# Side-chain chemistry in a minibinder for ribosomal protein S8

A binder at this site had to accommodate two kinds of chemistry: hydrocarbon that favors burial, and neighboring arginines and backbone groups that need water or polar partners. The target was 30S ribosomal protein S8 from an unclassified Candidatus Micrarchaeota, and the binder was an 85-residue minibinder. Structures and binding outcomes alike were predicted, and none was measured.

Target sequence: MADLFADMLNVVKTSERANKRECFVRRSALILLVLKLLQENNYVGDIEIVDESKGGKVKVALLSRINDCSVIKPRMSVKVTAWPEYESLYLPAPTVGLLIVSTPAGVITNRAAREKKIGGRLLAYVY

Starting binder: DEELRRLFERFERRFSRYNRQFMRAFIDEFMRQLNNAMNGGGDLDDLEEIIEDFFDEMRIVYDGIEYDLRELRRELREILRRQHQ

Computed backbone of the complex, before any changes:
Amino acid sequence: MADLFADMLNVVKTSERANKRECFVRRSALILLVLKLLQENNYVGDIEIVDESKGGKVKVALLSRINDCSVIKPRMSVKVTAWPEYESLYLPAPTVGLLIVSTPAGVITNRAAREKKIGGRLLAYVY
Amino acid sequence: DEELRRLFERFERRFSRYNRQFMRAFIDEFMRQLNNAMNGGGDLDDLEEIIEDFFDEMRIVYDGIEYDLRELRRELREILRRQHQ
């Protein structure tokens, strides 16, 4: 029913386009893990949990480094040999951006998936 | 608390094909949200929203475990019902 993950990416995208320095999204396990992945890849800044009394919200520092991001639907499975094809479909250039994928190793980037020589299921793109 | 932890430990063992540390971190965050809601005076409806969000996200992250997720959700709700009696 509700798609918190898609909503989070939409808030990040629209906040970046409005040149905001931060945004607030709902707290969830998937959201925190993906935001941490984006932070590790220098797309967002500090991540802070606020307002814990009502389940919490997540404050995300924005770095003006995201031009676009969105969920990918349908969630397609991609074999390791097909990474270049799907990267070119969603990302503007070979070394720009990342795909967020679910794999047996966890939720990781396409770069990490290629290093581990595993396929995965496409969740989102960010560039 | 301990009962929920044991439930999730059994679930984690059944899915050893997935990274154990990642799954545990995912479950640990859910448990924190659930405990915060219970300690903050949340009712069963508040807990249900947290539970539904968690299972929706599990379906996003993990493929091919629908039957096991349905069973996990059933057992989770039973434990929570008993703790609220």

The binder's second and third helices, with adjoining loops, faced a short target helix, the strands near it and the loop around target P104. Each step began from the best design so far and was judged against it.

## E to M at position 49 and V to A at position 61

Binder E49 formed a salt bridge with target R26, and binder V61 packed against target L30 and V107. Once both replacements were introduced, the design became a weaker predicted binder. M49 found no steady partner, and A61 traded its packing for a backbone hydrogen bond to target S102. Either the lost charge or the lost bulk could have been responsible.

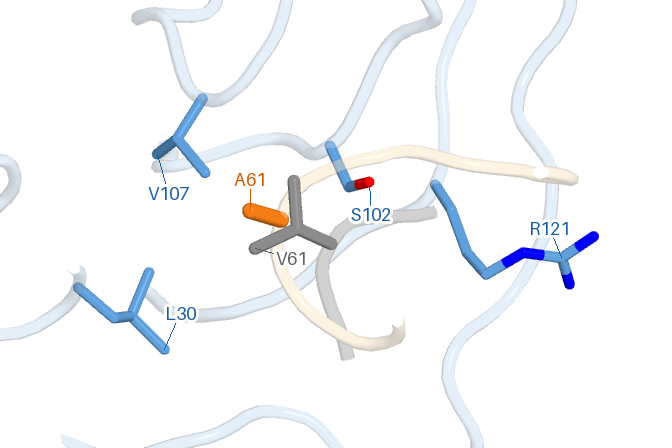
V to A at position 61 near target L30, S102, V107 and R121, with the old side chain gray, the new one orange and target residues blue. Here and below, any dashes link polar atoms that lie close in one sampled model; some don't hold up in repeat predictions, and the text doesn't count them.

## E to K at position 57

Binder E57, in the third helix, hydrogen-bonded to target S28 and the backbone of L30, and also packed against L30. With lysine there, the complex was predicted to form far less readily. No reliable arrangement emerged. Backbone NH groups at the start of a helix favor an acceptor, which lysine's side chain could not supply.

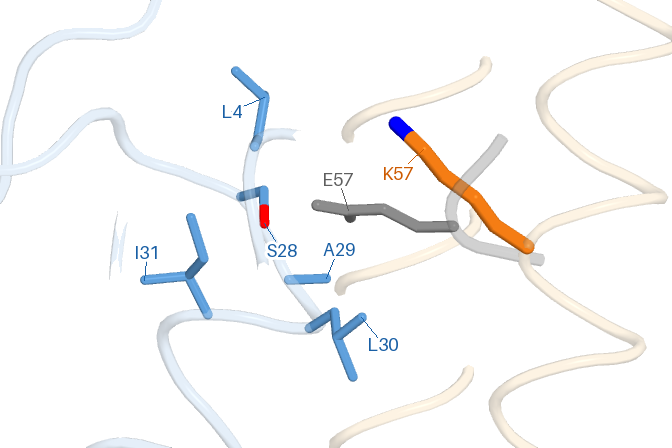
E to K at position 57, with target L4, S28, A29, L30 and I31.

## N to V at position 19

Binder N19, in a loop, made a backbone-to-backbone hydrogen bond with target P104 and rested on A105. The variant was predicted to bind more loosely. V19 only grazed P104. Since the lost bond belonged to the backbone, valine may have acted by changing the loop's preferred shape.

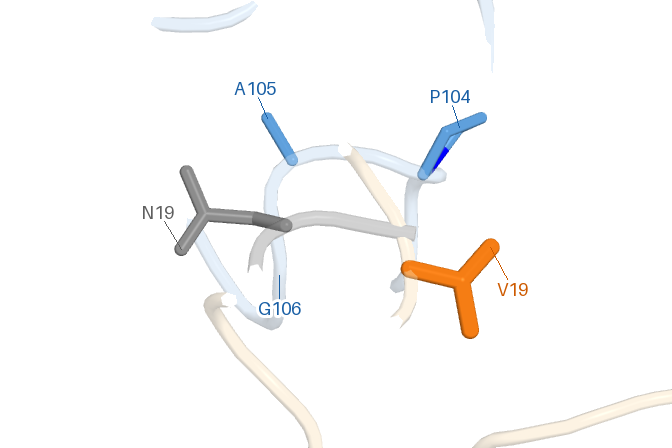
N to V at position 19, beside target P104, A105 and G106.

## N to Q at position 36 and D to E at position 53

Binder N36 hardly reached target R27 and E52, while binder D53 touched target L4 and paired with R26. When modeled, these longer side chains appeared to enhance binding, and both were carried forward. Q36 hydrogen-bonded to target R27, binder Q33 gained a bond to that arginine's backbone, and E53 kept the aspartate's contacts. Extra reach plausibly helped, though neither replacement was tested alone.

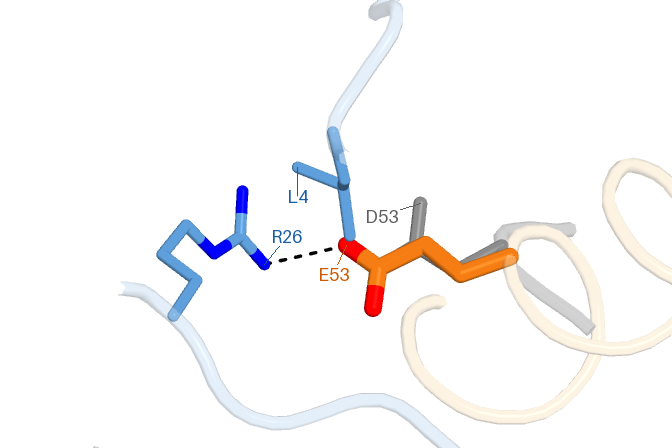
D to E at position 53, with target L4 and R26.

## E to L at position 29

Binder E29, in the second helix, now lay against target A29 and L32, without the salt bridge to R27 it had at the start. Once leucine was introduced, the design became a tighter predicted binder and the best design so far. Binder L29 kept both contacts and added target L33. Leucine probably suited this nonpolar helix face better than a charge that was costly to strip of water.

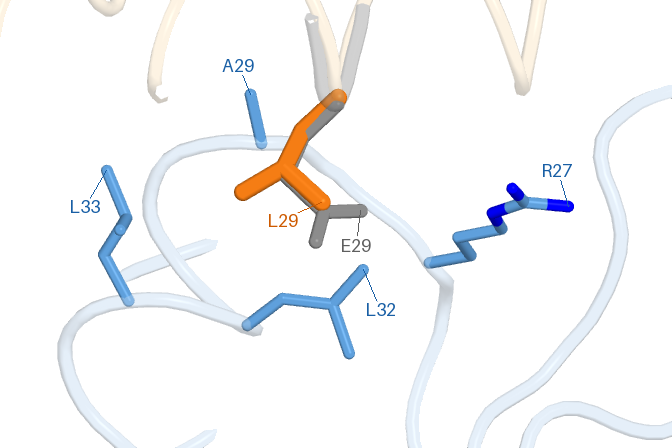
E to L at position 29, with target R27, A29, L32 and L33.

## E to Q at position 57

Binder E57 still held target S28 and the L30 backbone. With its amide counterpart substituted, the complex was expected to form much less readily. The binder could not be placed with confidence. Glutamine is nearly the same size and can accept hydrogen bonds, so the negative charge itself seemed to matter.

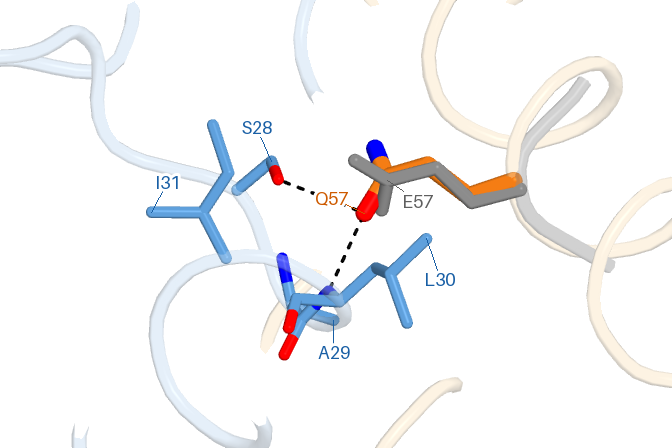
E to Q at position 57, with target S28, A29, L30 and I31.

## N to V at position 19, with Q36, E53 and L29 present

Binder N19 again met target P104 and A105. This variant was computed to be far looser than the best design so far. It had no dependable bound position. Changes elsewhere had evidently not freed the loop from its preference, although the contacts did not explain the larger penalty.

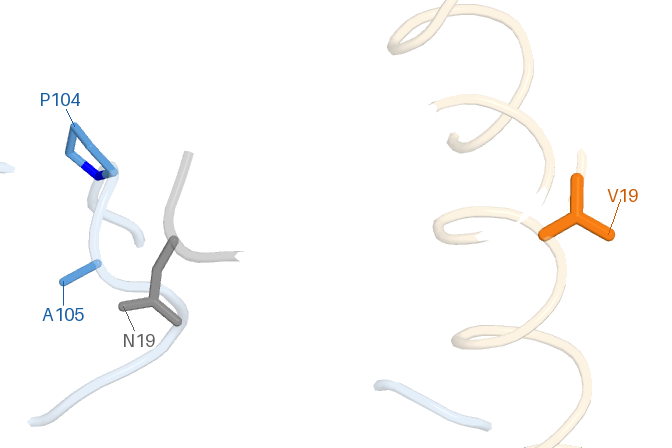
N to V at position 19, laid onto the earlier design's pose beside target P104 and A105.

## E to K at position 57, with Q36, E53 and L29 present

This replacement again removed the binder carboxylate facing target S28 and L30. In the model, it appeared to impair binding severely. No trustworthy complex resulted, suggesting that the added contacts on the second helix could not compensate for reversing this charge.

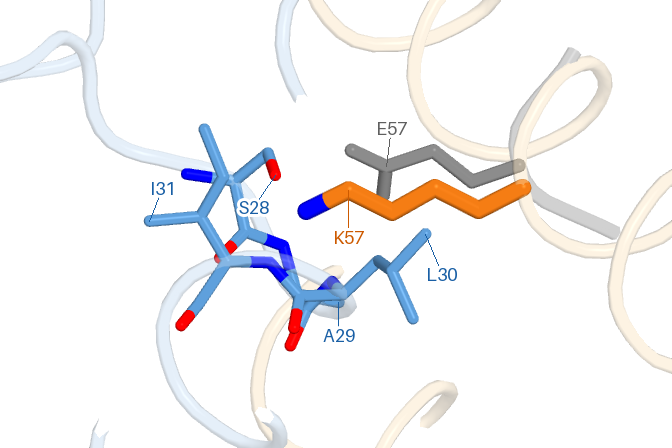
E to K at position 57, laid onto the earlier design's pose with target S28, A29, L30 and I31.

## Q to R at position 33

Binder Q33 packed against target R27 and G55 and hydrogen-bonded to both backbones. Once arginine was introduced, predicted binding weakened. Binder R33 kept the R27 contacts but lost G55, as did binder I50. A compact neutral amide probably bridged these target loops better than a long cation placed beside another arginine.

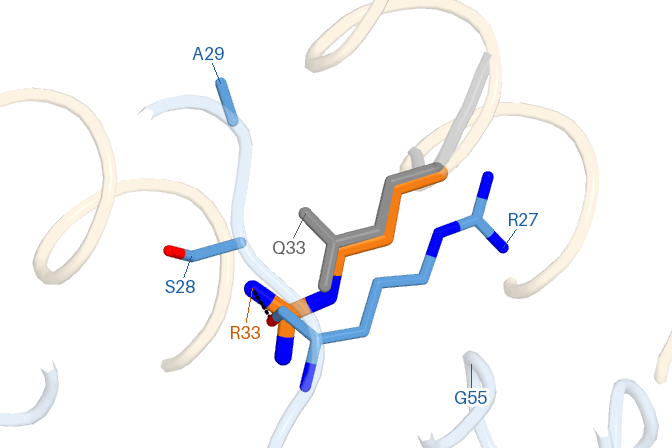
Q to R at position 33, with target R27, S28, A29 and G55.

## F to Y at position 30

Binder F30 made only slight contact with target A29. With a hydroxyl added to its ring, the complex was predicted to form far less readily. Y30 merely brushed target R27, and the binder shifted. Salt bridges to target K54 appeared, but binder F26 and L29 both left target L33. The phenylalanine may have helped to position the helices despite touching so little of the target.

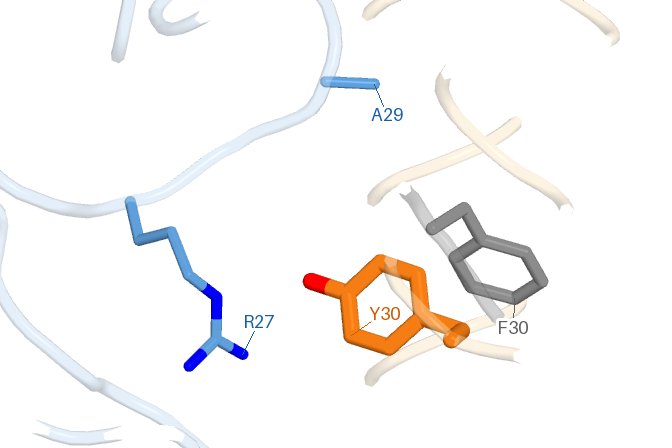
F to Y at position 30, with target R27 and A29.

## F to L at position 22 and D to L at position 63

Binder F22 covered target L33, G106 and V107, and binder D63 formed a salt bridge with target R121. The variant was expected to bind much more loosely. L22 missed V107, L63 scarcely met R121, and binder L29 lost target L32 and L33. Both the missing ring and the missing charge were plausible causes.

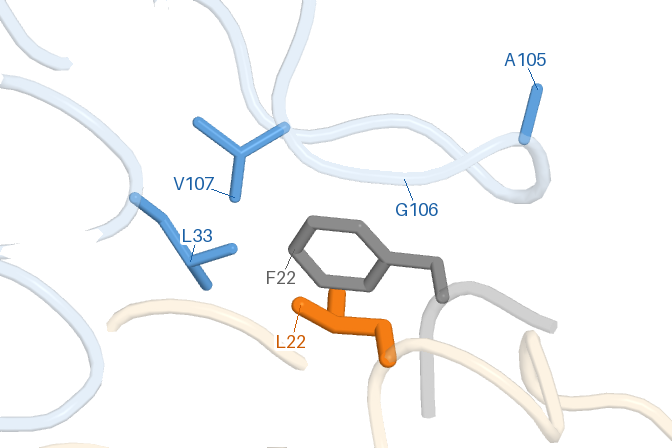
F to L at position 22, with target L33, A105, G106 and V107.

## I to S at position 60

Binder I60 nestled against target L30, R75 and L123. Modeling serine there appeared to damage binding greatly. The prediction settled on no convincing placement. A small polar side chain presumably could not cover the leucines and the arginine's hydrocarbon stem as isoleucine had.

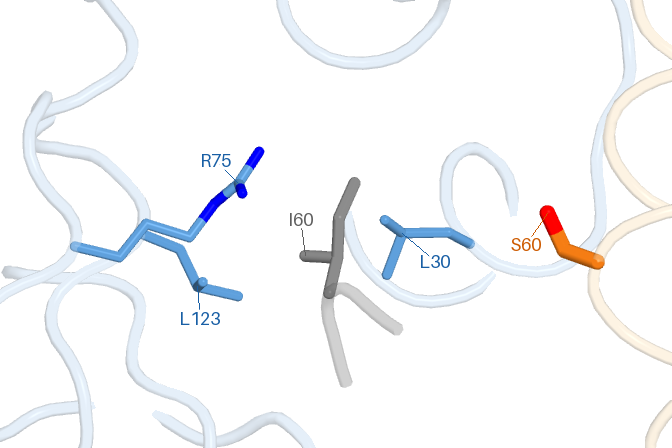
I to S at position 60, laid onto the earlier design's pose with target L30, R75 and L123.

## F to K at position 30 and E to P at position 53

Binder F30 lightly touched target A29, and binder E53 by now contacted only target L4. Once both replacements were introduced, the design became a far weaker predicted binder. Its position on the target was uncertain. Proline could have disrupted the third helix, or lysine could have disturbed nonpolar packing around the second.

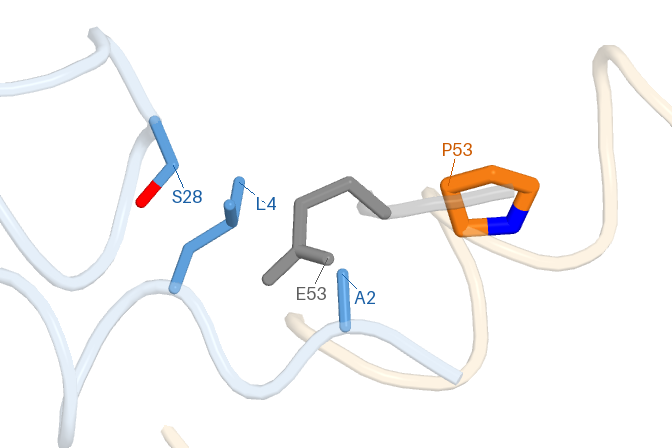
E to P at position 53, with target A2, L4 and S28.

## R to K at position 32 and I to S at position 50

Binder R32 was at the edge of contact with target R27, and binder I50 rested on target G55. With this pair replaced, the complex was expected to form much less readily. K32 remained marginal, S50 had no lasting contact, and binder Q33 lost its bond to G55. Weakened support for that target loop was a reasonable explanation, though the two effects were not separated.

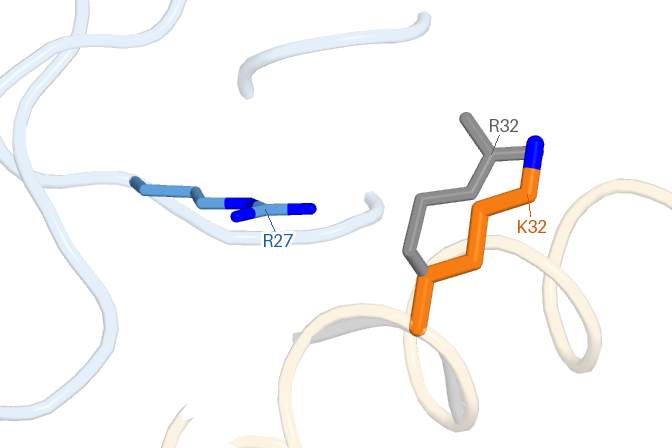
R to K at position 32, beside target R27.

## E to I at position 57

Binder E57 both packed against target L30 and hydrogen-bonded there and at S28. The isoleucine variant was predicted to be far looser. No credible binding geometry was found. Hydrocarbon might have matched the leucine, but would have left the neighboring polar groups unsatisfied.

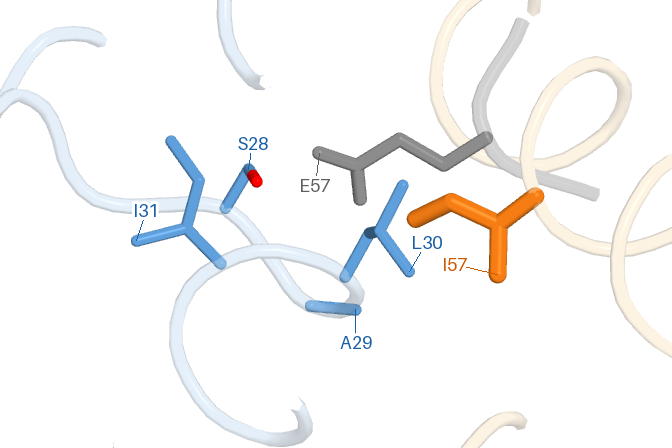
E to I at position 57, with target S28, A29, L30 and I31.

## E to N at position 53

Binder E53 packed against target L4, with no salt bridge remaining. Asparagine appeared to enhance binding in the model, and this variant became the best design so far. N53 touched the same leucine, so the contacts did not explain the gain. Shedding an unpaired charge may have helped.

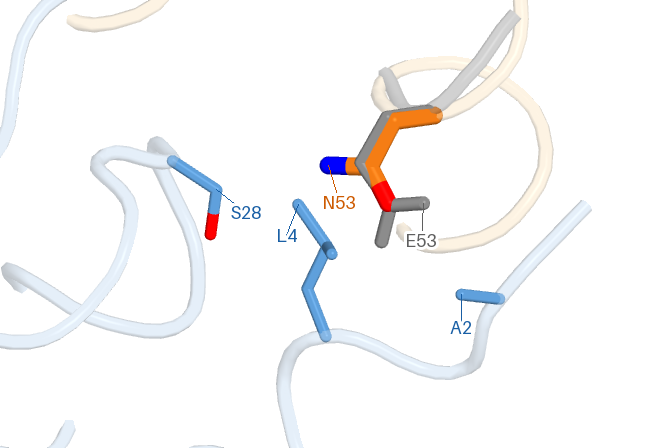
E to N at position 53, with target A2, L4 and S28.

## N to E at position 19

Binder N19 retained its backbone bond to target P104 and its contact with A105. Once glutamate was introduced, the design became a weaker predicted binder. E19 packed against P104 without the bond, while binder Y18 picked up A105. Like valine, glutamate may have disfavored a loop shape that asparagine adopted easily.

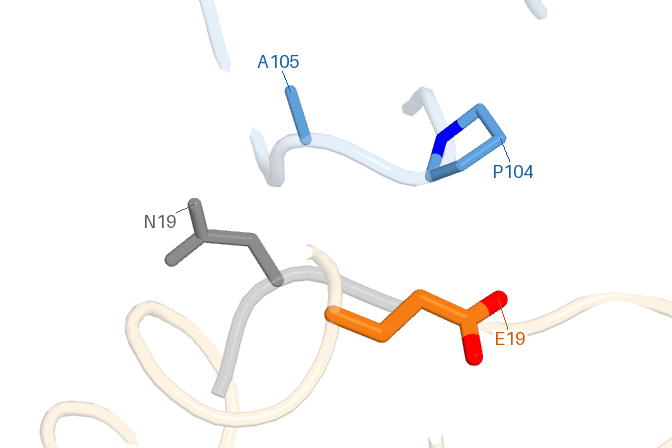
N to E at position 19, beside target P104 and A105.

## E to I at position 57 and V to Y at position 61

Binder E57 bonded to target S28 and L30, and binder V61 touched target V107. With both replaced, the complex was predicted to form far less readily. The binding mode was unresolved. Isoleucine alone had already produced such a result, so little could be learned about the tyrosine.

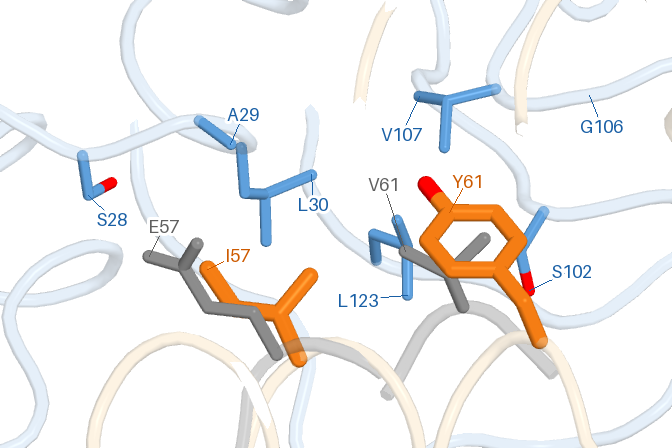
E to I at position 57 and V to Y at position 61, laid onto the earlier design's pose with target S28, A29, L30, S102, G106, V107 and L123.

## N to Y at position 53

Binder N53 sat against target L4. The tyrosine variant was computed to be much looser than the best design so far. It could not be positioned reliably. Aspartate, glutamate and asparagine had all fitted here, so the ring was probably too bulky.

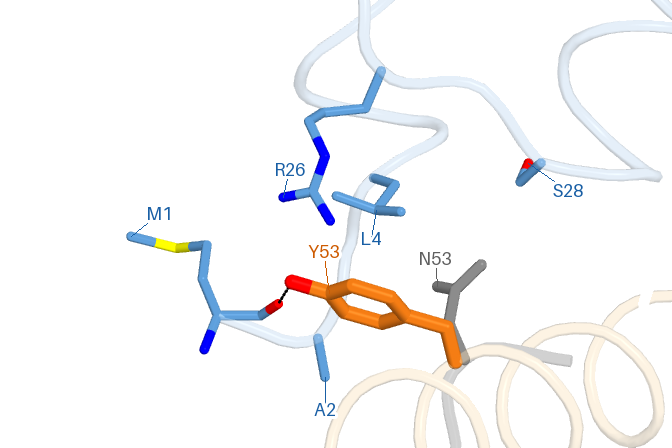
N to Y at position 53, with target M1, A2, L4, R26 and S28.

## The final design and the target's preferences

The best design overall differed from the start by E to L at position 29, N to Q at position 36 and D to N at position 53. It was predicted to bind far better than the start, with a confidently modeled interface.

Final binder: DEELRRLFERFERRFSRYNRQFMRAFIDLFMRQLNQAMNGGGDLDDLEEIIENFFDEMRIVYDGIEYDLRELRRELREILRRQHQ

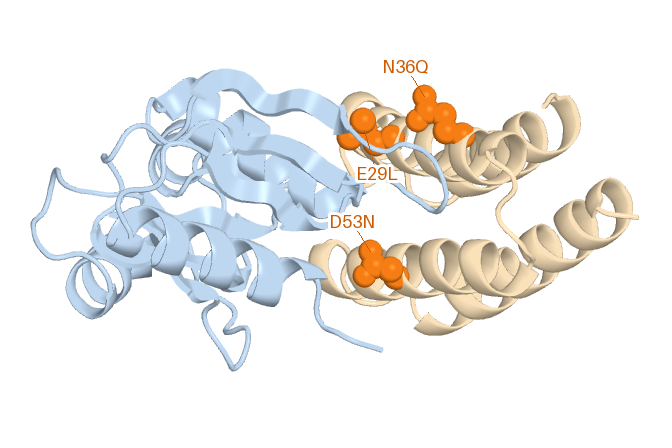
The final complex, with the target pale blue, the binder pale orange and side chains that differ from the start as orange spheres.

The predictions favored glutamate at binder position 57, facing target S28 and the L30 backbone; amide, cationic and nonpolar substitutes all fared much worse. Around it they favored hydrophobic cover, with binder L29 on target A29, L32 and L33, and binder I60 on target L30, R75 and L123. Binder F22, F26 and V61 completed that surface, although none was tested alone.

At the edges, the predictions favored neutral amides on the binder: N19 by target P104, Q33 between target R27 and G55, N53 against target L4 and, less certainly, Q36 by target R27. They argued against bulk at binder position 53, arginine at 33, a small polar residue at 60, and even an added hydroxyl on F30.